The target is cell division protein ZapA: MSLHSQSINVVNILGTEYSLKAPEGEEQTLSQAAHMLNVALSETKRKFPTLIGDKLLVLAALNLCSRQIELQREHQRTLEQTQAKVDAAVDAIARTLGEP

The starting antibody Fv, numbered sequentially along each chain: VH: EVQLVESGGGLVQPGGSLRLSCAASGFTFSRYDMNWVRQAPGKGLEWVGEIITMLSLTTTHYAESVKGRFTISRDDSKNSLYLQMNSLKTEDTAVYYCARGGDYLSTDSELRNGMDPWGQGTTVTVSS VL: DIVMTQTPLSLSVTPGQPASISCKSSQSLLLNYAVTYLNWVLQKPGQSPQRLIYEVSNRSSGVPDRFSGSGSGTDFTLKISRVEAEDVGVYYCMQGLKGTTFGQGTKLEIK

The two are predicted to dock like this:
Amino acid sequence: MSLHSQSINVVNILGTEYSLKAPEGEEQTLSQAAHMLNVALSETKRKFPTLIGDKLLVLAALNLCSRQIELQREHQRTLEQTQAKVDAAVDAIARTLGEP
Amino acid sequence: EVQLVESGGGLVQPGGSLRLSCAASGFTFSRYDMNWVRQAPGKGLEWVGEIITMLSLTTTHYAESVKGRFTISRDDSKNSLYLQMNSLKTEDTAVYYCARGGDYLSTDSELRNGMDPWGQGTTVTVSS
Amino acid sequence: DIVMTQTPLSLSVTPGQPASISCKSSQSLLLNYAVTYLNWVLQKPGQSPQRLIYEVSNRSSGVPDRFSGSGSGTDFTLKISRVEAEDVGVYYCMQGLKGTTFGQGTKLEIK
Repeated sequence: MSLHSQSINVVNILGTEYSLKAPEGEEQTLSQAAHMLNVALSETKRKFPTLIGDKLLVLAALNLCSRQIELQREHQRTLEQTQAKVDAAVDAIARTLGEP
Repeated sequence: EVQLVESGGGLVQPGGSLRLSCAASGFTFSRYDMNWVRQAPGKGLEWVGEIITMLSLTTTHYAESVKGRFTISRDDSKNSLYLQMNSLKTEDTAVYYCARGGDYLSTDSELRNGMDPWGQGTTVTVSS
Repeated sequence: DIVMTQTPLSLSVTPGQPASISCKSSQSLLLNYAVTYLNWVLQKPGQSPQRLIYEVSNRSSGVPDRFSGSGSGTDFTLKISRVEAEDVGVYYCMQGLKGTTFGQGTKLEIK
């Protein structure tokens, strides 16, 4: 399939480097995920500076999961708003054409 | 139409106490950290403290100059932020602003960053 | 405590000309290789402060594109490409890494 289906990527998380293998074409996804994790860890550490180790990681992960749920809610609201705009346009066209 | 409105400022003698309020509207108050910032006459901005939250955990942090004398609290059912000021000193004379902090649940980095917006301020004068 | 040092403290600019304000922090504002906790705030005469820039270089909503921020680590710059009369006021940098600390402010005036 690919000549070399794996590449080694170095990501930095909490000041520690990790050498991770990603399929070709997924290197940017890994980089973005590492960045998202570091943002969540940074926010958690700033708010609760005495947290370290696995407690810090768990709280940051819970916050990131909670944001994922909020993103899903926002997406659903956008879909509903788009459908409402489509429905209104159809009704306006129907009134112009004399349909009930 | 996010709005923050401070109240409760006034004239007080050294050693006295005063309680400031900040009424919030136009946003989901409980999701946001909140700050108090003050500005002495003719001087720059000085952070007083914050009340922060994440996943229902709440804590406060204070500038060293007010630690032990000032207490920040909030009542999410009333969309209100408070600053209890005790053992007031003449150097506490300032305009006091509330400023909205970050929304920890937001997917938008602009909303996760704080100090936007600010209220109009309320004036506290500590003098004999 | 993180100390924020602004230069210059006062700046007088002809309309249409650029302006630049420097801000230095006493320690790096970059946390976990991800977030740099540096914002810029403007207080116009007789008004409450308003945020201009968050996370070094991102403009807050409604802020004109003539404002730009840059820098990293401990050294940061706010630039105004063409100063307008409405830009007068006091500009503060601020750190959000450990509590909040403001710079001394830079007063921008029109010549």

All structures and binding outcomes here are computed, not measured.

The first round pairs VH L57F with VL Y33S and is predicted to be harmless, with no gain. Phenylalanine rests against target F48 and L59 just as leucine does, while serine gives up the tyrosine's contact with target N12. Nearby, VL N32 shifts its hydrogen bonding from target S42 to N38. The starting design remains the current lead.

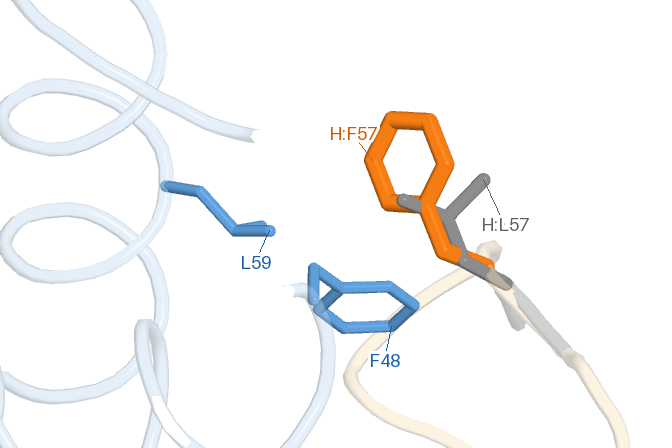
VH L57F beside target F48 and L59, with the old side chain gray, the new one orange and target residues blue. Here and below, any dashes link polar atoms that lie close in one sampled model; only those that persist from model to model count as bonds in the text.

With VL N32D and VL Y33E, computed binding stays about level. Aspartate trades a hydrogen bond to target S42 for a salt bridge to K45, and glutamate loses the contact with target N12. The gain and losses may cancel, and neither replacement is kept.

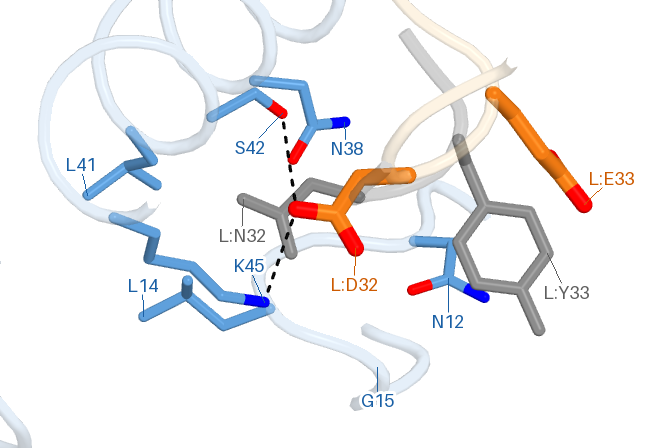
VL N32D and Y33E with target N12, N38, S42 and K45.

VH S106N comes out behind in the prediction. The serine only grazes target R67, and the variant cannot be placed reliably on the target, so the contacts do not explain the drop.

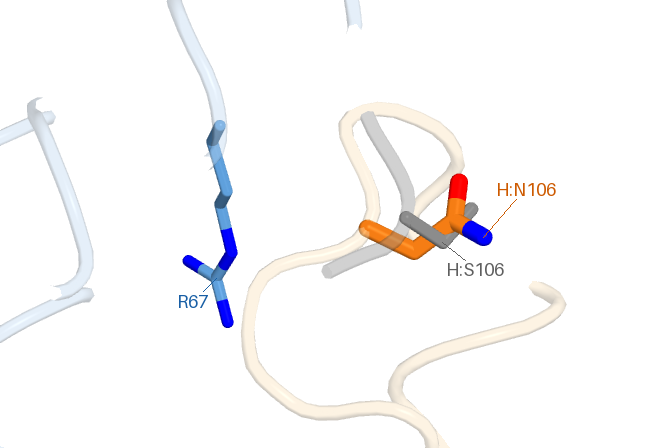
VH S106N near target R67, with the variant overlaid on the earlier design's pose.

VH R31K is strongly disfavored by the calculation. Arginine forms a salt bridge with target E70, whereas the lysine variant has no dependable modelled position. Both are positively charged, so arginine's longer reach or broader hydrogen-bonding group probably matters.

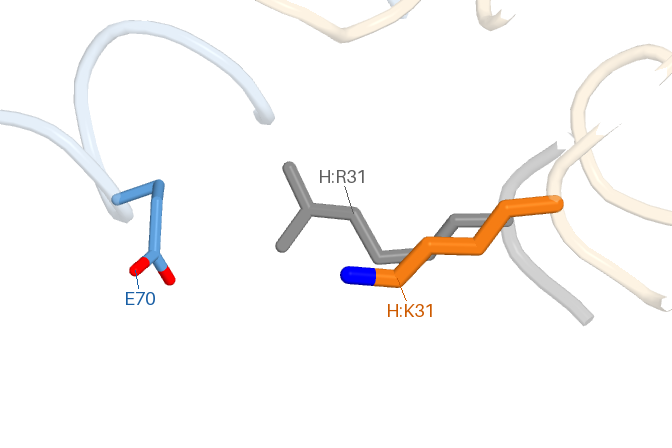
VH R31K next to target E70.

For VL Y37F, the predicted effect is positive. Removing the hydroxyl costs the hydrogen bonds to the backbone of target S42 and E43, but the ring still lies against R46. Elsewhere, VH E50 gains a salt bridge to target R46 and VH R112 packs against target E43, although VL E55 approaches that same acidic residue and VH T107 leaves target L71. The interface may settle better without the hydroxyl. This variant becomes the current lead.

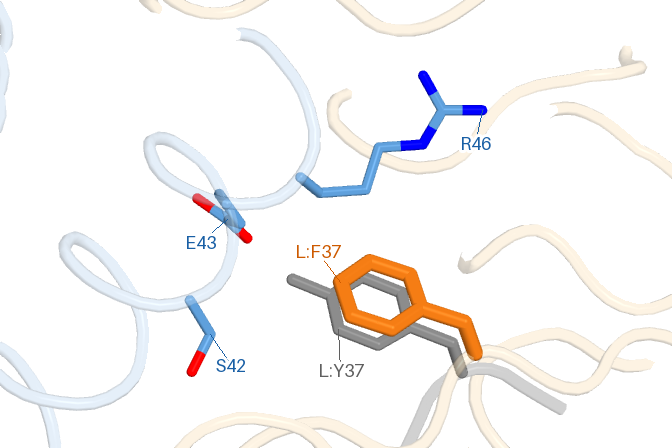
VL Y37F with target S42, E43 and R46.

Combining VH I52T with VL Y33S makes computed binding go down. Threonine still touches target K47, serine loses a faint contact with target N12, and VH R112 and VL L31 stop packing against target E43 and K45, respectively. VL Y33S was tolerated in the first round's pair, so suspicion falls on the added polarity at VH 52, though this round does not isolate it.

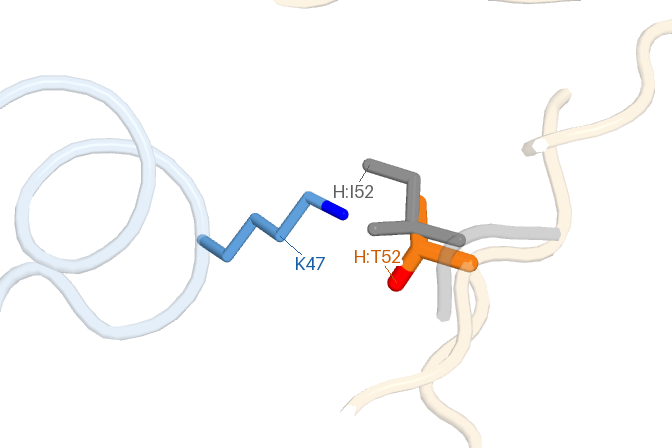
VH I52T beside target K47, with the old binder overlaid on the new pose.

VH R112I together with VL G99P is predicted to be harmful. Isoleucine cannot reproduce the arginine's salt bridge to target E43 and only brushes E43 and R67. Proline, which restricts the backbone and has no amide hydrogen, loses the glycine's backbone hydrogen bond to target R46, and the one from VL G96 goes too. Either replacement could be responsible.

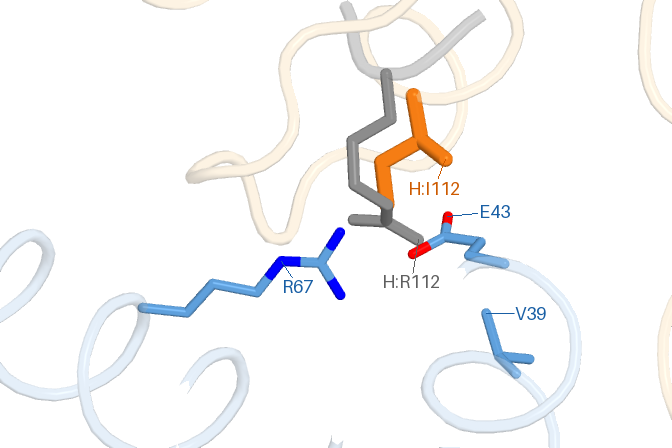
VH R112I with target V39, E43 and R67.

The pairing of VH I52Y and VL G99Q falls far behind in the prediction. In the current lead, these positions pack against target K47 and hydrogen bond to target R46, respectively. The variant gives no trustworthy arrangement to compare, so crowding by the larger side chains is only a guess.

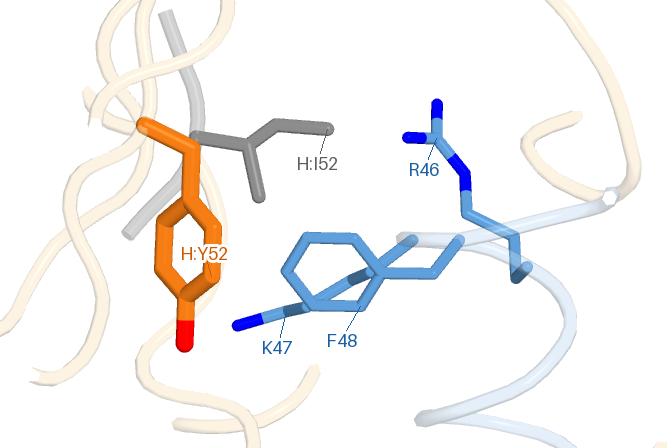
VH I52Y near target R46, K47 and F48, with the variant superimposed on the earlier design's pose.

For VH L57G plus VL Y33G, the predicted effect is strongly negative. Glycine removes the leucine's packing against target F48 and L59, and VH M54 loses its hold on target T44, K47 and L59, while VH Y104 picks up target K47 and N63. Since VL Y33 was only skimming target N12, the disrupted hydrophobic cluster in CDR-H2 is the likelier cause.

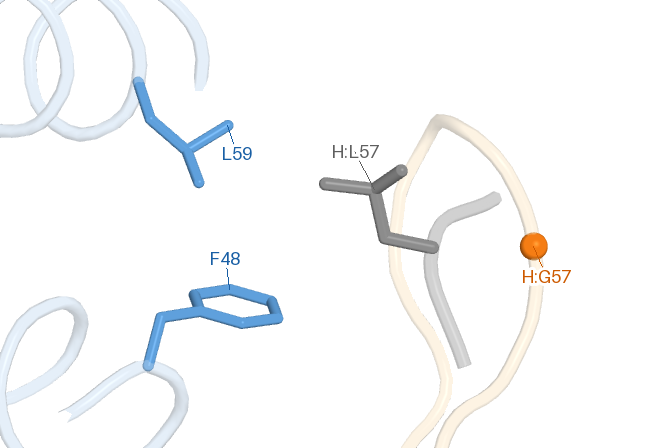
VH L57G with target F48 and L59.

With VH I52V and VL G96S, computed binding goes up. Valine keeps the packing against target K47, and serine keeps the backbone hydrogen bond to target R46. The new contacts come from framework residue VH H61, which now lies against target K47 and hydrogen bonds to its backbone. A smaller nonpolar residue at VH 52 may allow that approach, but the credit belongs to the pair. Both replacements enter the current lead.

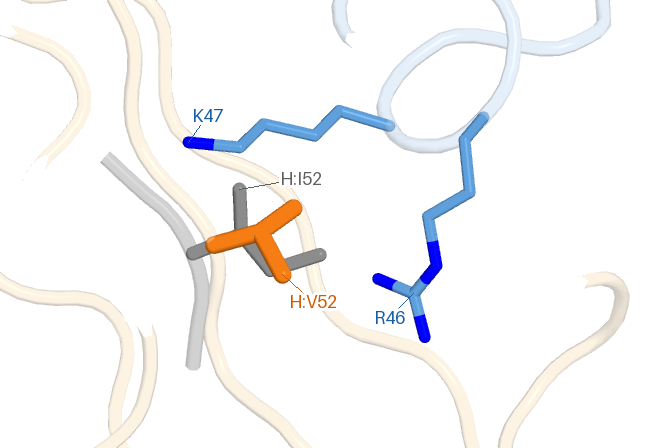
VH I52V beside target R46 and K47.

VL L97A makes no real difference to the prediction and is not adopted. Leucine and alanine alike make only glancing contact with target R46, suggesting that this side chain contributes little. Target R46 gains a salt bridge from VH D33 and loses its hydrogen bond with the VL G99 backbone.

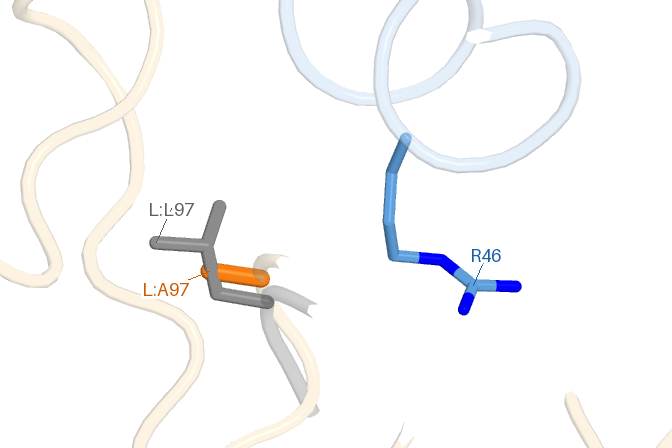
VL L97A near target R46.

Trying VL L31Q alongside VL L97A is predicted to be harmless, and the current lead stands. Glutamine gives up the leucine's contacts with target S42 and K45, but VL A34 takes over the backbone hydrogen bond to S42. Target R46 again gains VH D33, this time losing its bonds to both VL S96 and G99. Neighboring residues appear able to compensate.

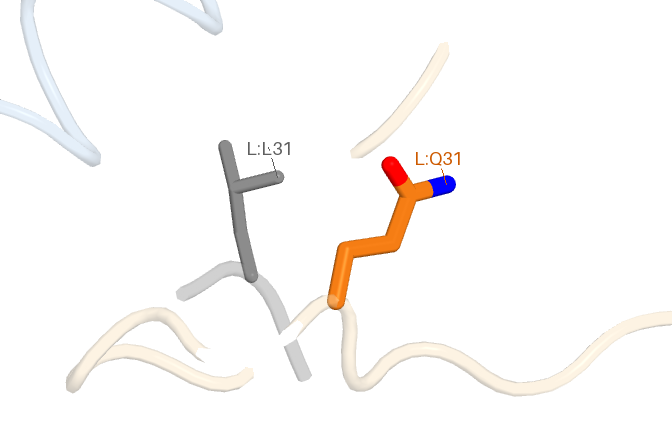
VL L31Q with the old binder overlaid on the new pose and no target residue close enough to draw.

VH L105F sends computed binding sharply down. Leucine fits against target S66, R67 and E70, whereas phenylalanine retains only S66, and the bond from VL G99 to target R46 is also lost. This stretch of helix seems to suit a branched aliphatic side chain better than a broad, rigid ring.

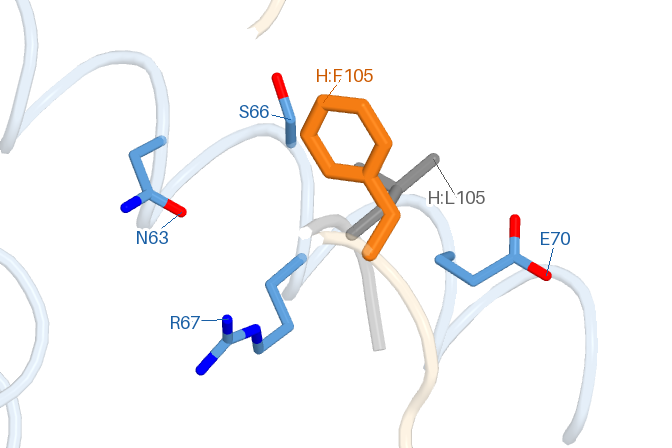
VH L105F with target N63, S66, R67 and E70.

The calculation is indifferent to VH T59M, which is left out. Methionine touches target F48 as threonine does, and its extra length finds no new partner. Target R46 once more exchanges VL G99 for VH D33.

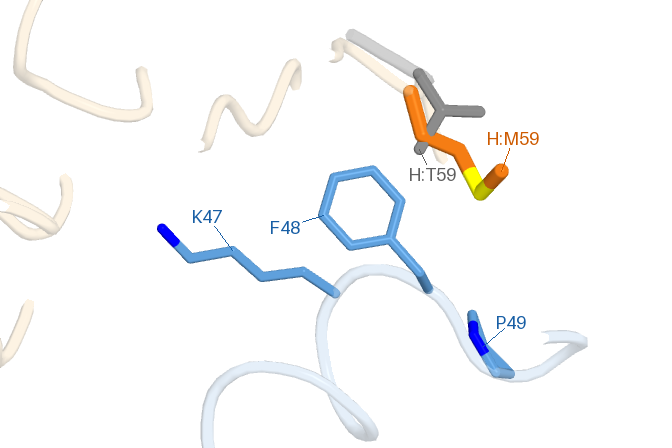
VH T59M beside target K47, F48 and P49.

VL N32Y with VL F37Y comes out even in the prediction, leaving the current lead unchanged. Where asparagine hardly reaches target N38 and S42, VL Y32 packs against target L14, L41, S42 and K45. VL Y37 hydrogen bonds to target S42 again, while VL L31 loses its bond there. Because VL F37Y undoes an earlier gain, a benefit at VL 32 may be hidden by that cost.

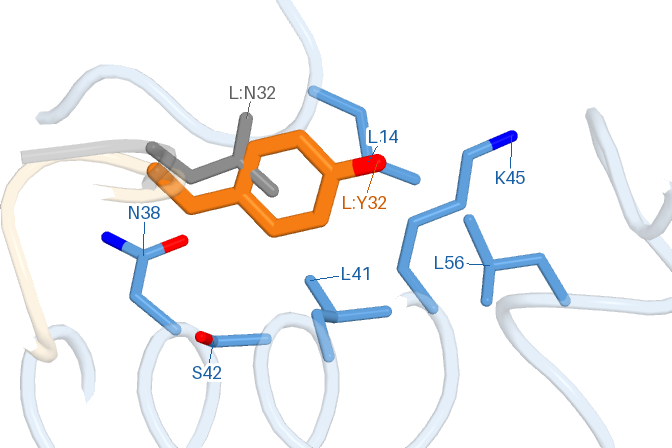
VL N32Y among target L14, L41, S42, K45 and L56.

VL N32F with VL A34G is favored by the calculation. Phenylalanine nestles among target L14, L41, S42, K45 and L56, a leucine-rich patch well suited to a nonpolar ring. Glycine loosens the alanine's contact with target N38 and V39, and the backbone hydrogen bond to target S42 passes from VL L31 to VL V35. Burying the ring plausibly drives the gain, although glycine may help the loop adjust. Both replacements join the current lead.

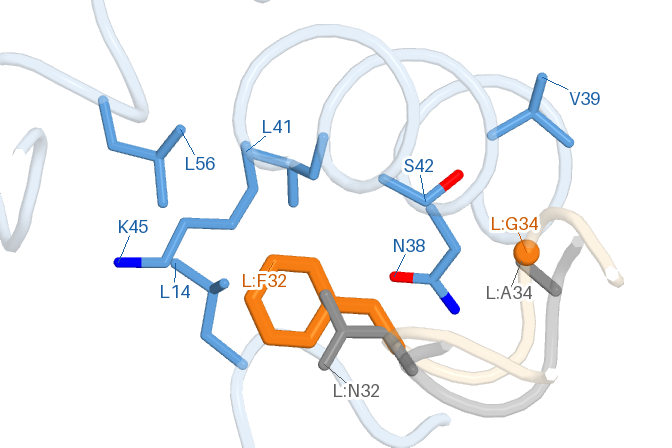
VL N32F and A34G with target L14, N38, V39, L41, S42, K45 and L56.

VH T107P has a neutral predicted effect and is not carried forward. Threonine contacts target R67, while proline contacts E70, L71 and E74 farther along the helix. VH L105 also loses target R67, so the packing seems to move without improving.

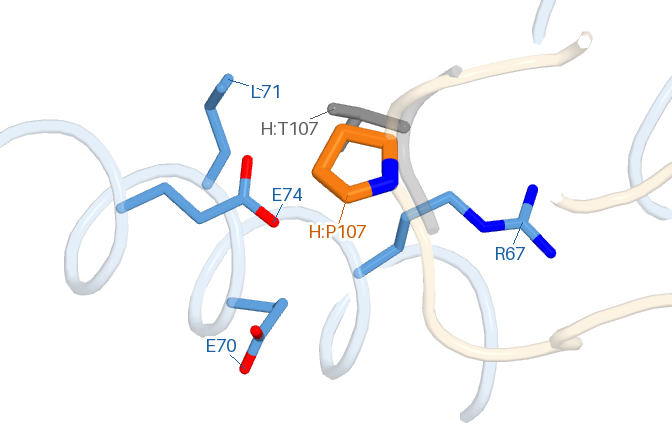
VH T107P beside target R67, E70, L71 and E74.

VH M54Y combined with VH R112Y is predicted to be very harmful. VH Y54 keeps the methionine's packing partners and adds hydrogen bonds to target T44 and N63. VH Y112 hydrogen bonds to target R67 but forfeits the salt bridge to E43. VL V35 also loses packing against target S42, and VL S96 its bond to target R46. The missing salt bridge echoes the VH R112I round, though strain from a ring at VH 54 cannot be excluded. Extra hydrogen bonds do not guarantee better predicted binding.

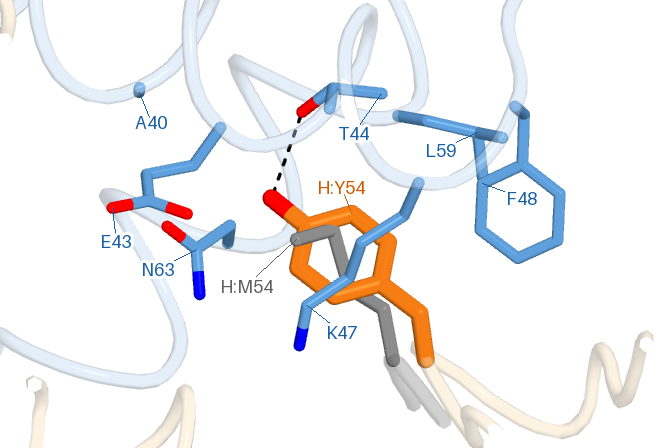
VH M54Y among target T44, K47, F48, L59 and N63.

The best design overall carries VH I52V with VL N32F, A34G, Y37F and G96S. It comes out far ahead of the start in the prediction, with a confidently modelled interface.

Its sequence: VH: EVQLVESGGGLVQPGGSLRLSCAASGFTFSRYDMNWVRQAPGKGLEWVGEIVTMLSLTTTHYAESVKGRFTISRDDSKNSLYLQMNSLKTEDTAVYYCARGGDYLSTDSELRNGMDPWGQGTTVTVSS VL: DIVMTQTPLSLSVTPGQPASISCKSSQSLLLFYGVTFLNWVLQKPGQSPQRLIYEVSNRSSGVPDRFSGSGSGTDFTLKISRVEAEDVGVYYCMQSLKGTTFGQGTKLEIK

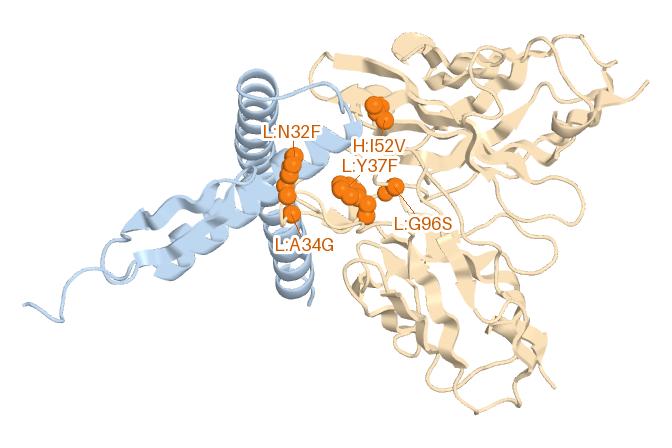
The whole final complex, with the target pale blue, the binder pale orange and side chains that differ from the start as orange spheres.

Against ZapA, the predictions favor well-fitted nonpolar packing flanked by salt bridges. In CDR-H2, that means VH M54 and a substantial hydrophobic residue at VH 57 over target F48 and L59, with a compact nonpolar residue at VH 52 against target K47. Leucine suits VH 105, along target S66, R67 and E70. On VL, the favored choices are phenylalanine at 37 against target R46 and phenylalanine at 32, tested together with VL G34, in the patch formed by target L14, L41 and L56.

The favored charge pattern pairs VH R31 with target E70, VH R112 with target E43, VH D33 with target K47 and VH E50 with target R46. Small residues at VL 96 and 99 accompany backbone bonding to target R46, while VL 31, 33 and 97 and VH 59 and 107 appear more forgiving. The calculations argue against lysine at VH 31, phenylalanine at VH 105 and asparagine at VH 106. On the less direct evidence of paired replacements, they also discourage giving up VH R112, stripping VH 57 to glycine, or making VH 52 polar or bulky.